Q: The target is the hydrogenase maturation factor HypA from Actinomycetota: MHELALCRSIARIAEQHRAGRGVERVGVRLGALRQAVPEALERCWSVVTRGTGLAGSALVFEIVPLVVRCTACGSRTRLREVWLRCDACGSVDVDVVAGDEFVLTYLDLADDAGCAVDAGRAARPGGGH

The starting design is a 63-residue minibinder: QFNDELFSDAEVERIARRFARRELRRNRSPKAAWLRGLREYGDRLTARQKKMFQRIILEVAAQ

Predicted complex (target, then binder):
């Protein structure tokens, strides 16, 4: 299942980066070409993370629109469908400019030891690793 | 980074042709076959290889 495989990949990377700390949120930039269904991703995330240090964390997505540049006519167009064709001239000779991303963008850490750092914020003063 | 292993171009050629023949034999349009192929294989394809995959489906459909 596609969304299950994506969630396993995200969890592997998040596990490596959490350094044994609890996780509140995992942020991901996900291109439209990946065709991920949000509800399926959320369901798969809870399954994949159950019984791990990521359990109870939220998966947060930024969806990146599909943008192509046509090599036949030079147009740059945002496609609503993931069919790689220029909307201006109809050519299939296009290059993907955006919309194929699959990147973990942030990890909001929880503090199991009661440390007062703002684990739910995107940044820490002087120390976000 | 997220991908364990990407396909080589030779693997893409072979996989896409086999996949396209299967889907088109099942009376799927080229676009429907592409969408299914992208969901099944897309995580192991670069953007350029996704374009290659789509073109192979169109080539098989024209036969």
């Amino acid at each position: 299942m596609h969304e299950l495989a994506l969630c396993r990949s995200i969890a592997r990377i998040a596990e490596q980066h959490r350094a044994g700390r609890g996780v509140e949120r995992v942020g991901v930039r996900l291109g439209a070409l990946r065709q991920a269904v949000p509800e399926a991703l959320e369901r798969c995330w809870s399954v994949v993370t159950r019984g791990t240090g990521l359990a109870g964390s939220a998966l947060v997505f930024e969806i990146v629109p599909l943008v192509v540049r046509c090599t036949a006519c030079g147009s740059r167009t945002r496609l609503r469908e993931v069919w790689l064709r220029c909307d201006a001239c109809g050519s299939v000779d296009v290059d993907v400019v955006a919309g194929d991303e699959f990147v973990l963008t942030y990890l909001d850490l929880a503090d199991d030891a009661g440390c007062a750092v703002d684990a739910g914020r995107a940044a820490r003063p002087g120390g976000g690793h | 980074q997220f991908n364990d292993e990407l396909f080589s171009d030779a693997e893409v050629e072979r996989i896409a042709r086999r996949f396209a023949r299967r889907e088109l034999r099942r009376n799927r349009s080229p676009k429907a076959a592409w969408l299914r192929g992208l969901r099944e294989y897309g995580d192991r394809l670069t953007a350029r290889q996704k374009k290659m995959f789509q073109r192979i489906i169109l080539e098989v459909a024209a036969q």

How does it sit?

A: The complexes are models, so every structure and binding outcome here is predicted rather than measured. The binder's second and third helices lie against target L33 to Q35, E81 to L84, and V92 to D100. Binder F2, in a loop, nestles among target S9, I10, I13 and F102 to L104. Each mutant is compared with the reference, the best design so far.

Q: In helix 2, R39 touches target H2, forms a salt bridge with E3 and hydrogen-bonds to the Q35 backbone. Suppose R39L were present. Would binding be poorer?

A: Yes, far poorer in prediction. No reliable pose emerges, so the contacts offer no explanation.

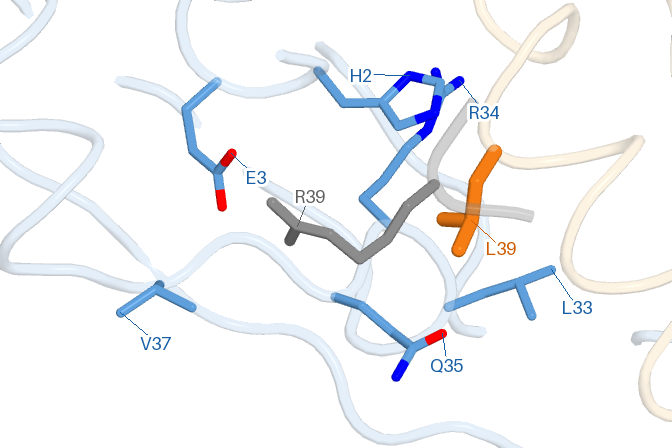
R39L near target H2, E3 and Q35, with the old side chain gray, the new one orange and target residues blue. Here and below, any dashes link polar atoms that lie close in one sampled model; the text follows the consensus of the predictions, so the two can differ.

Q: Is binding enhanced by R39M, at that same arginine?

A: No, predicted binding is essentially unaltered, and R39 stays. Methionine still lies against target H2 and Q35 without the salt bridge, suggesting that a long, unbranched chain matters more than charge.

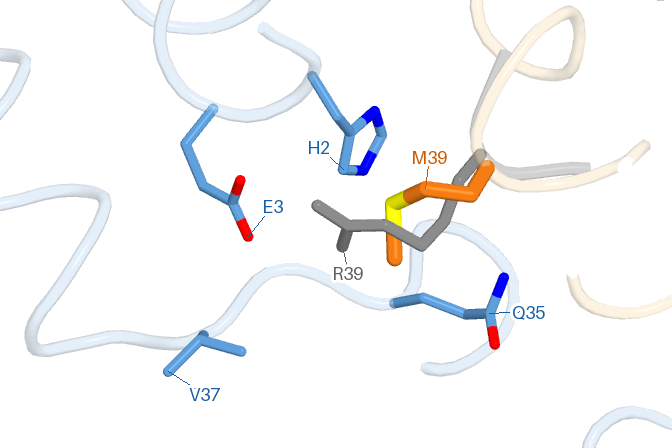
R39M near target H2, E3 and Q35.

Q: Loop residue G42 grazes target R34. Does G42E reduce the binder's hold?

A: Yes, the modelled hold is greatly reduced. Glutamate contacts target R34 and takes over binder D43's hydrogen bond to target H2, but approaches target D100, which probably repels it.

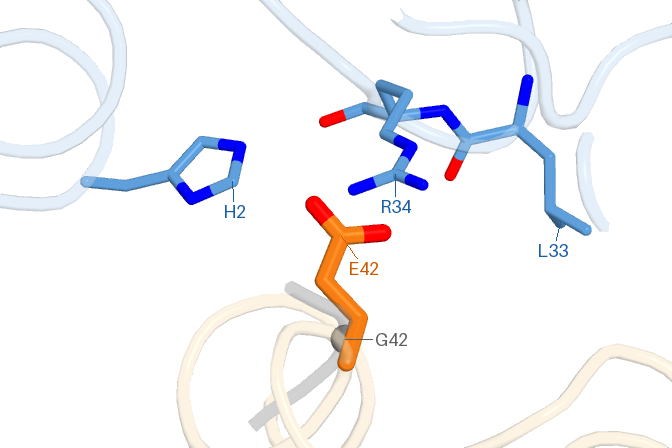
G42E near target H2, L33 and R34.

Q: In helix 3, K50 rests on target L33 and pairs with D100, close to the positive R34. Any penalty from K50I?

A: Yes, a large predicted penalty. Isoleucine still touches target L33, but the salt bridge disappears, as does binder D43's with target R34. Packing alone seems insufficient.

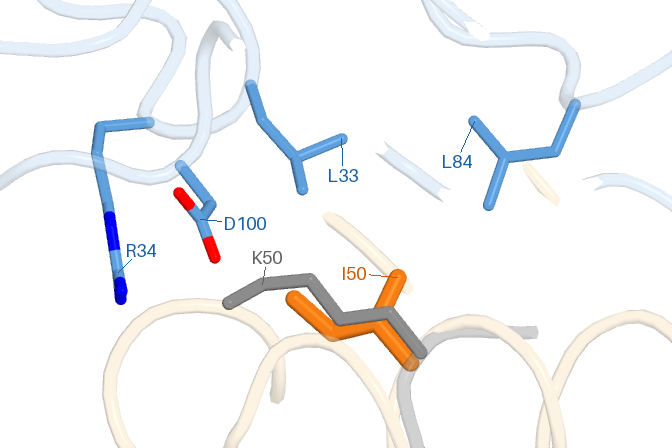
K50I near target L33, R34 and D100.

Q: In helix 2, L38 sits against target L33, Q35 and V82. How does L38Y change binding?

A: It sharply erodes computed binding. There is no dependable pose to inspect, though the ring may be too bulky.

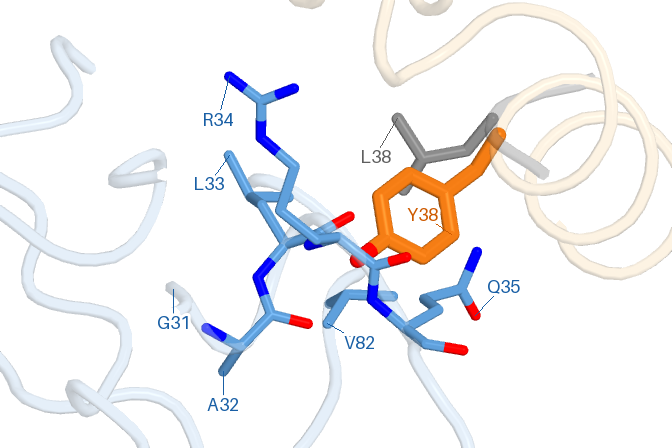
L38Y laid onto the earlier design's pose, near target L33, Q35 and V82.

Q: In helix 3, A47 contacts target V96. Does A47G render the binder less effective?

A: Yes, it is predicted to be less effective. Glycine loses that contact and only brushes target D100. The missing methyl group probably costs both packing and helix stability.

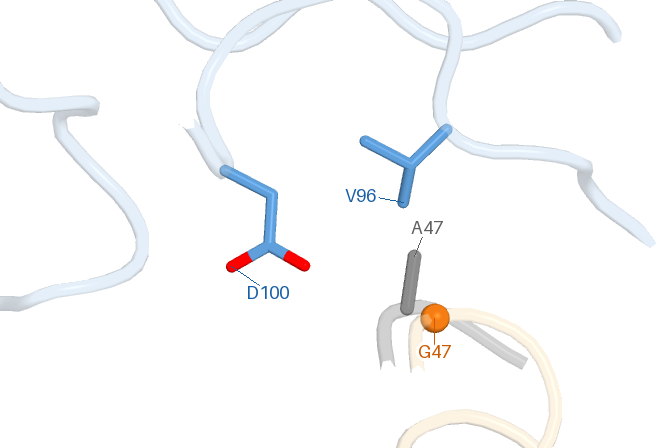
A47G near target V96 and D100.

Q: In helix 3, Q54 touches target W83 and L84, hydrogen-bonding to the latter's backbone. Would Q54W make a poorer binder?

A: Yes, a far poorer one is expected. Tryptophan keeps those contacts and reaches target V92, but binder L38 loses target V82 and binder L58 loses target W83. Its bulk may displace these neighbours.

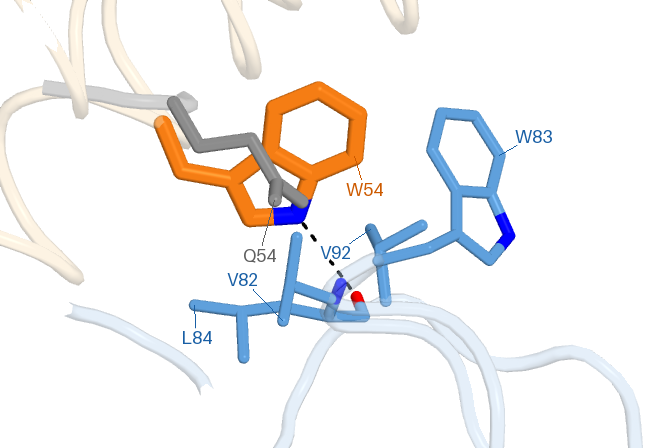
Q54W near target W83, L84 and V92.

Q: Is binding enhanced by K50G, which removes the lysine contacting target L33 and D100?

A: No, predicted binding is greatly diminished. Glycine makes no lasting contact, and binder D43 loses its bonds to target H2 and R34. The lysine may steady this whole polar cluster.

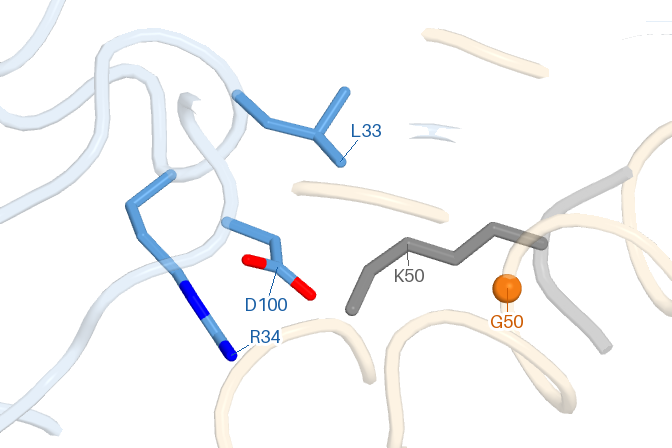
K50G near target L33, R34 and D100.

Q: Loop residue S29 has no stable target contact. Does S29K weaken the hold?

A: No, the computed hold is about the same. Lysine finds no steady partner either, which likely explains it. The starting design remains the reference.

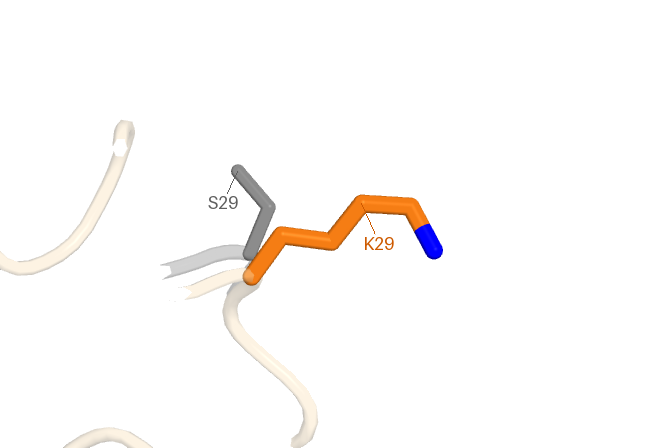
S29K, with no target residue close enough to draw.

Q: In helix 2, L35 hydrogen-bonds through its backbone to target Q35. Any penalty from L35V?

A: None; it is a predicted bonus, and this mutant becomes the reference. The bond persists, and binder W34 gains packing against target V82. The smaller side chain may let its neighbour settle closer.

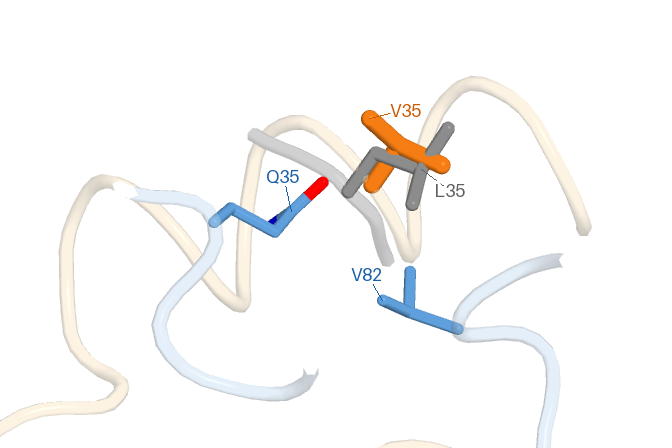
L35V near target Q35 and V82.

Q: With V35 in place, L38 still touches target L33, Q35 and V82. How does L38Y change binding now?

A: It severely erodes modelled binding. Tyrosine contacts target L33 to Q35 and bonds to the L33 and R34 backbones, but binder W34, V35 and K50 each lose a contact. Crowding apparently outweighs the new hydrogen bonds.

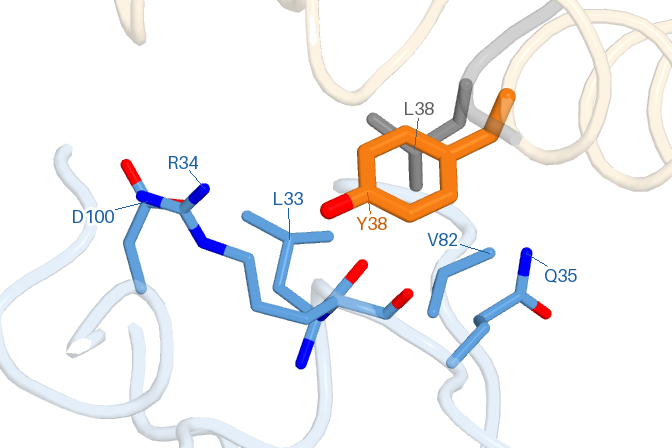
L38Y near target L33, R34, Q35 and V82.

Q: In helix 3, L58 lies against target W83 and V92. Does L58I make the binder less effective?

A: No, more effective in prediction, so L58I joins L35V in the reference. Isoleucine keeps both partners, and binder P30 now meets target W83. Its different branching may fit this hydrophobic patch better.

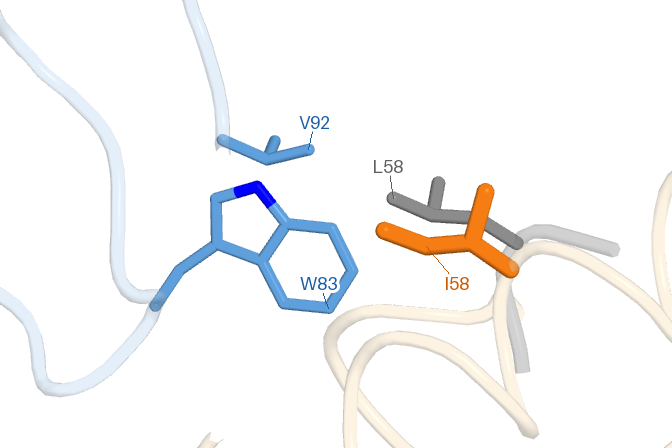
L58I near target W83 and V92.

Q: L38 contacts target L33, Q35 and V82, while K51 in helix 3 pairs with target D93 and D95 and bonds to the V94 backbone. Suppose L38M/K51R were present. Would binding be poorer?

A: Yes, poorer binding is predicted. Methionine merely skims target Q35, and arginine keeps the bonds to target V94 and D95 but loses D93. Either mutation could be responsible.

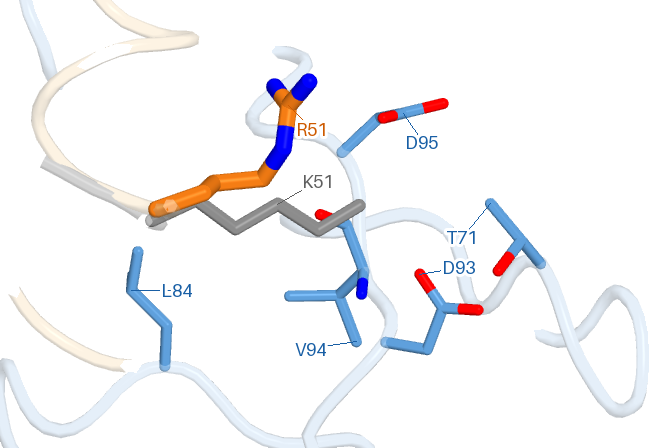
K51R near target D93, V94 and D95.

Q: Is binding enhanced by K50R, at the lysine touching target L33 and D100?

A: No, computed binding is diminished. Arginine still pairs with target D100 near R34 but leaves L33, and binder K51 loses its bridge to target D93. Charge alone seems insufficient too.

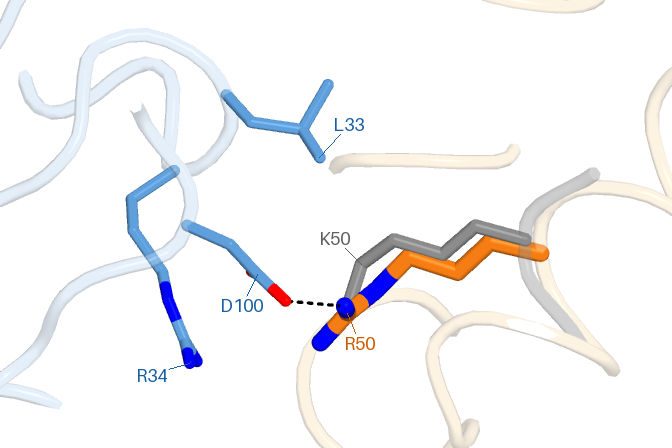
K50R near target L33, R34 and D100.

Q: The V35 backbone bonds to target Q35, and loop residue D43 pairs with target R34. Does V35L/D43S reduce the hold?

A: Yes, the predicted hold drops steeply. Leucine trades its bond for contact with target V82, while serine hardly reaches target R34. Binder W34 loses packing against target V82, and binder P30 against target W83. Undoing L35V plausibly contributes, but the two effects cannot be separated.

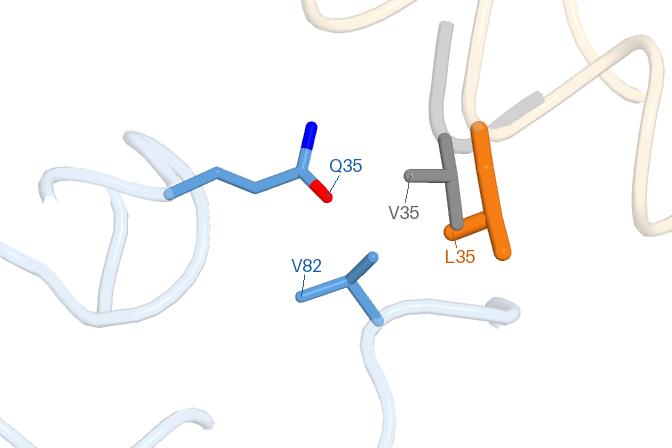
V35L near target Q35 and V82.

Q: Loop residue D4 grazes target S9. In helix 2, W34 covers target V82, W83 and L84 and bonds to the V82 backbone. Any penalty from D4N/W34F?

A: None; the models show a bonus, and both mutations enter the reference. Asparagine still just grazes target S9, and phenylalanine keeps the packing without the hydrogen bond. Binder V35 swaps its bond to target Q35 for packing, and binder L38 leaves target V82. A smaller ring seems sufficient, but the contacts do not clearly explain the gain, and neither mutation can take sole credit.

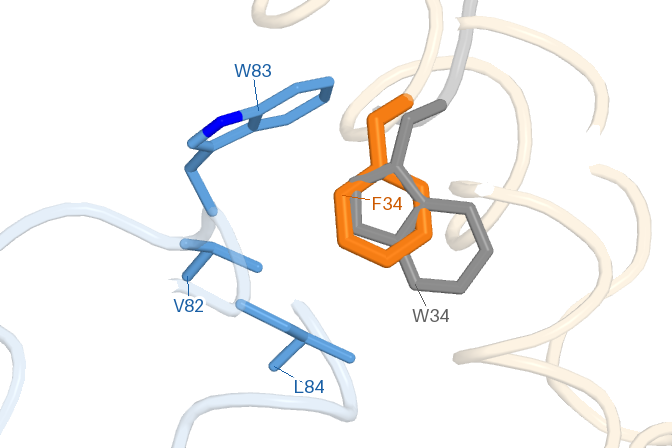
W34F near target V82, W83 and L84.

Q: K50 still touches target L33 and pairs with D100. How does K50Y change binding?

A: It erodes predicted binding. Tyrosine touches both and hydrogen-bonds to target R34, while a few contacts shift elsewhere. That probably cannot repay the lost salt bridge.

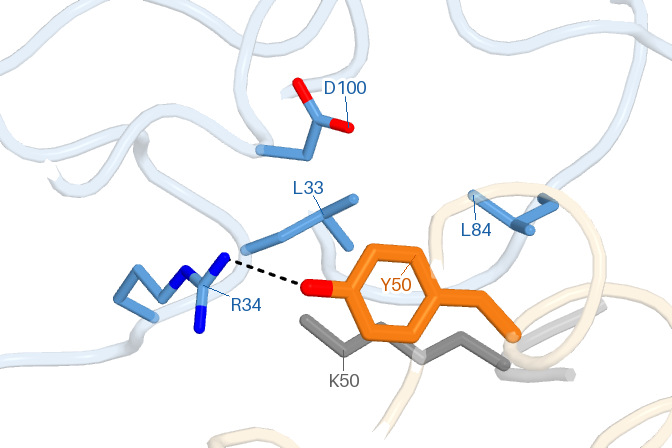
K50Y near target L33, R34 and D100.

Q: D43 now only brushes target H2, A5, L6 and R34. Does D43N render the binder less effective?

A: No, it is expected to be about equally effective, and D43 stays. Asparagine makes the same faint contacts, so the charge seems to matter little in this reference.

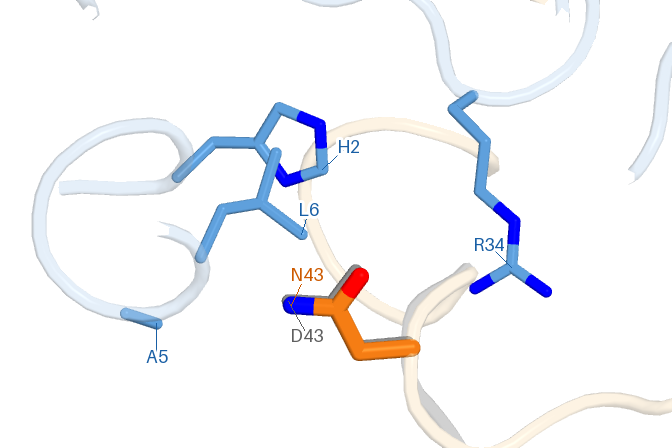
D43N near target H2, A5, L6 and R34.

Q: Which design is best overall?

A: The one carrying D4N/W34F/L35V/L58I, which has a confidently modelled interface and is predicted to bind far better than the start: QFNNELFSDAEVERIARRFARRELRRNRSPKAAFVRGLREYGDRLTARQKKMFQRIIIEVAAQ

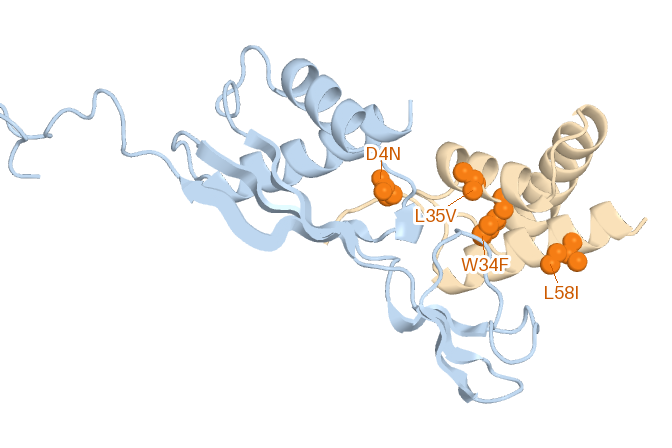
The final complex, with the target pale blue, the binder pale orange and side chains that differ from the start as orange spheres.

Q: What does this target want from a binder?

A: The predictions favor well-fitted hydrophobic side chains: F34 on target V82 to L84, V35 on target Q35, L38 on target L33 and Q35, and I58 on target W83 and V92. Binder F2 and K31 also sit in the interface, though neither is varied.

Around that core, they favor lysine at binder position 50, the only residue tried there that both touches target L33 and forms a salt bridge with D100. They favor arginine or methionine at binder position 39, and keeping A47, Q54 and, less certainly, K51. They disfavor bulky rings at binder positions 38 and 54, leucine at 39, glutamate at 42 and glycine at 47 or 50, and they reward keeping neighbouring contacts intact over simply adding new ones.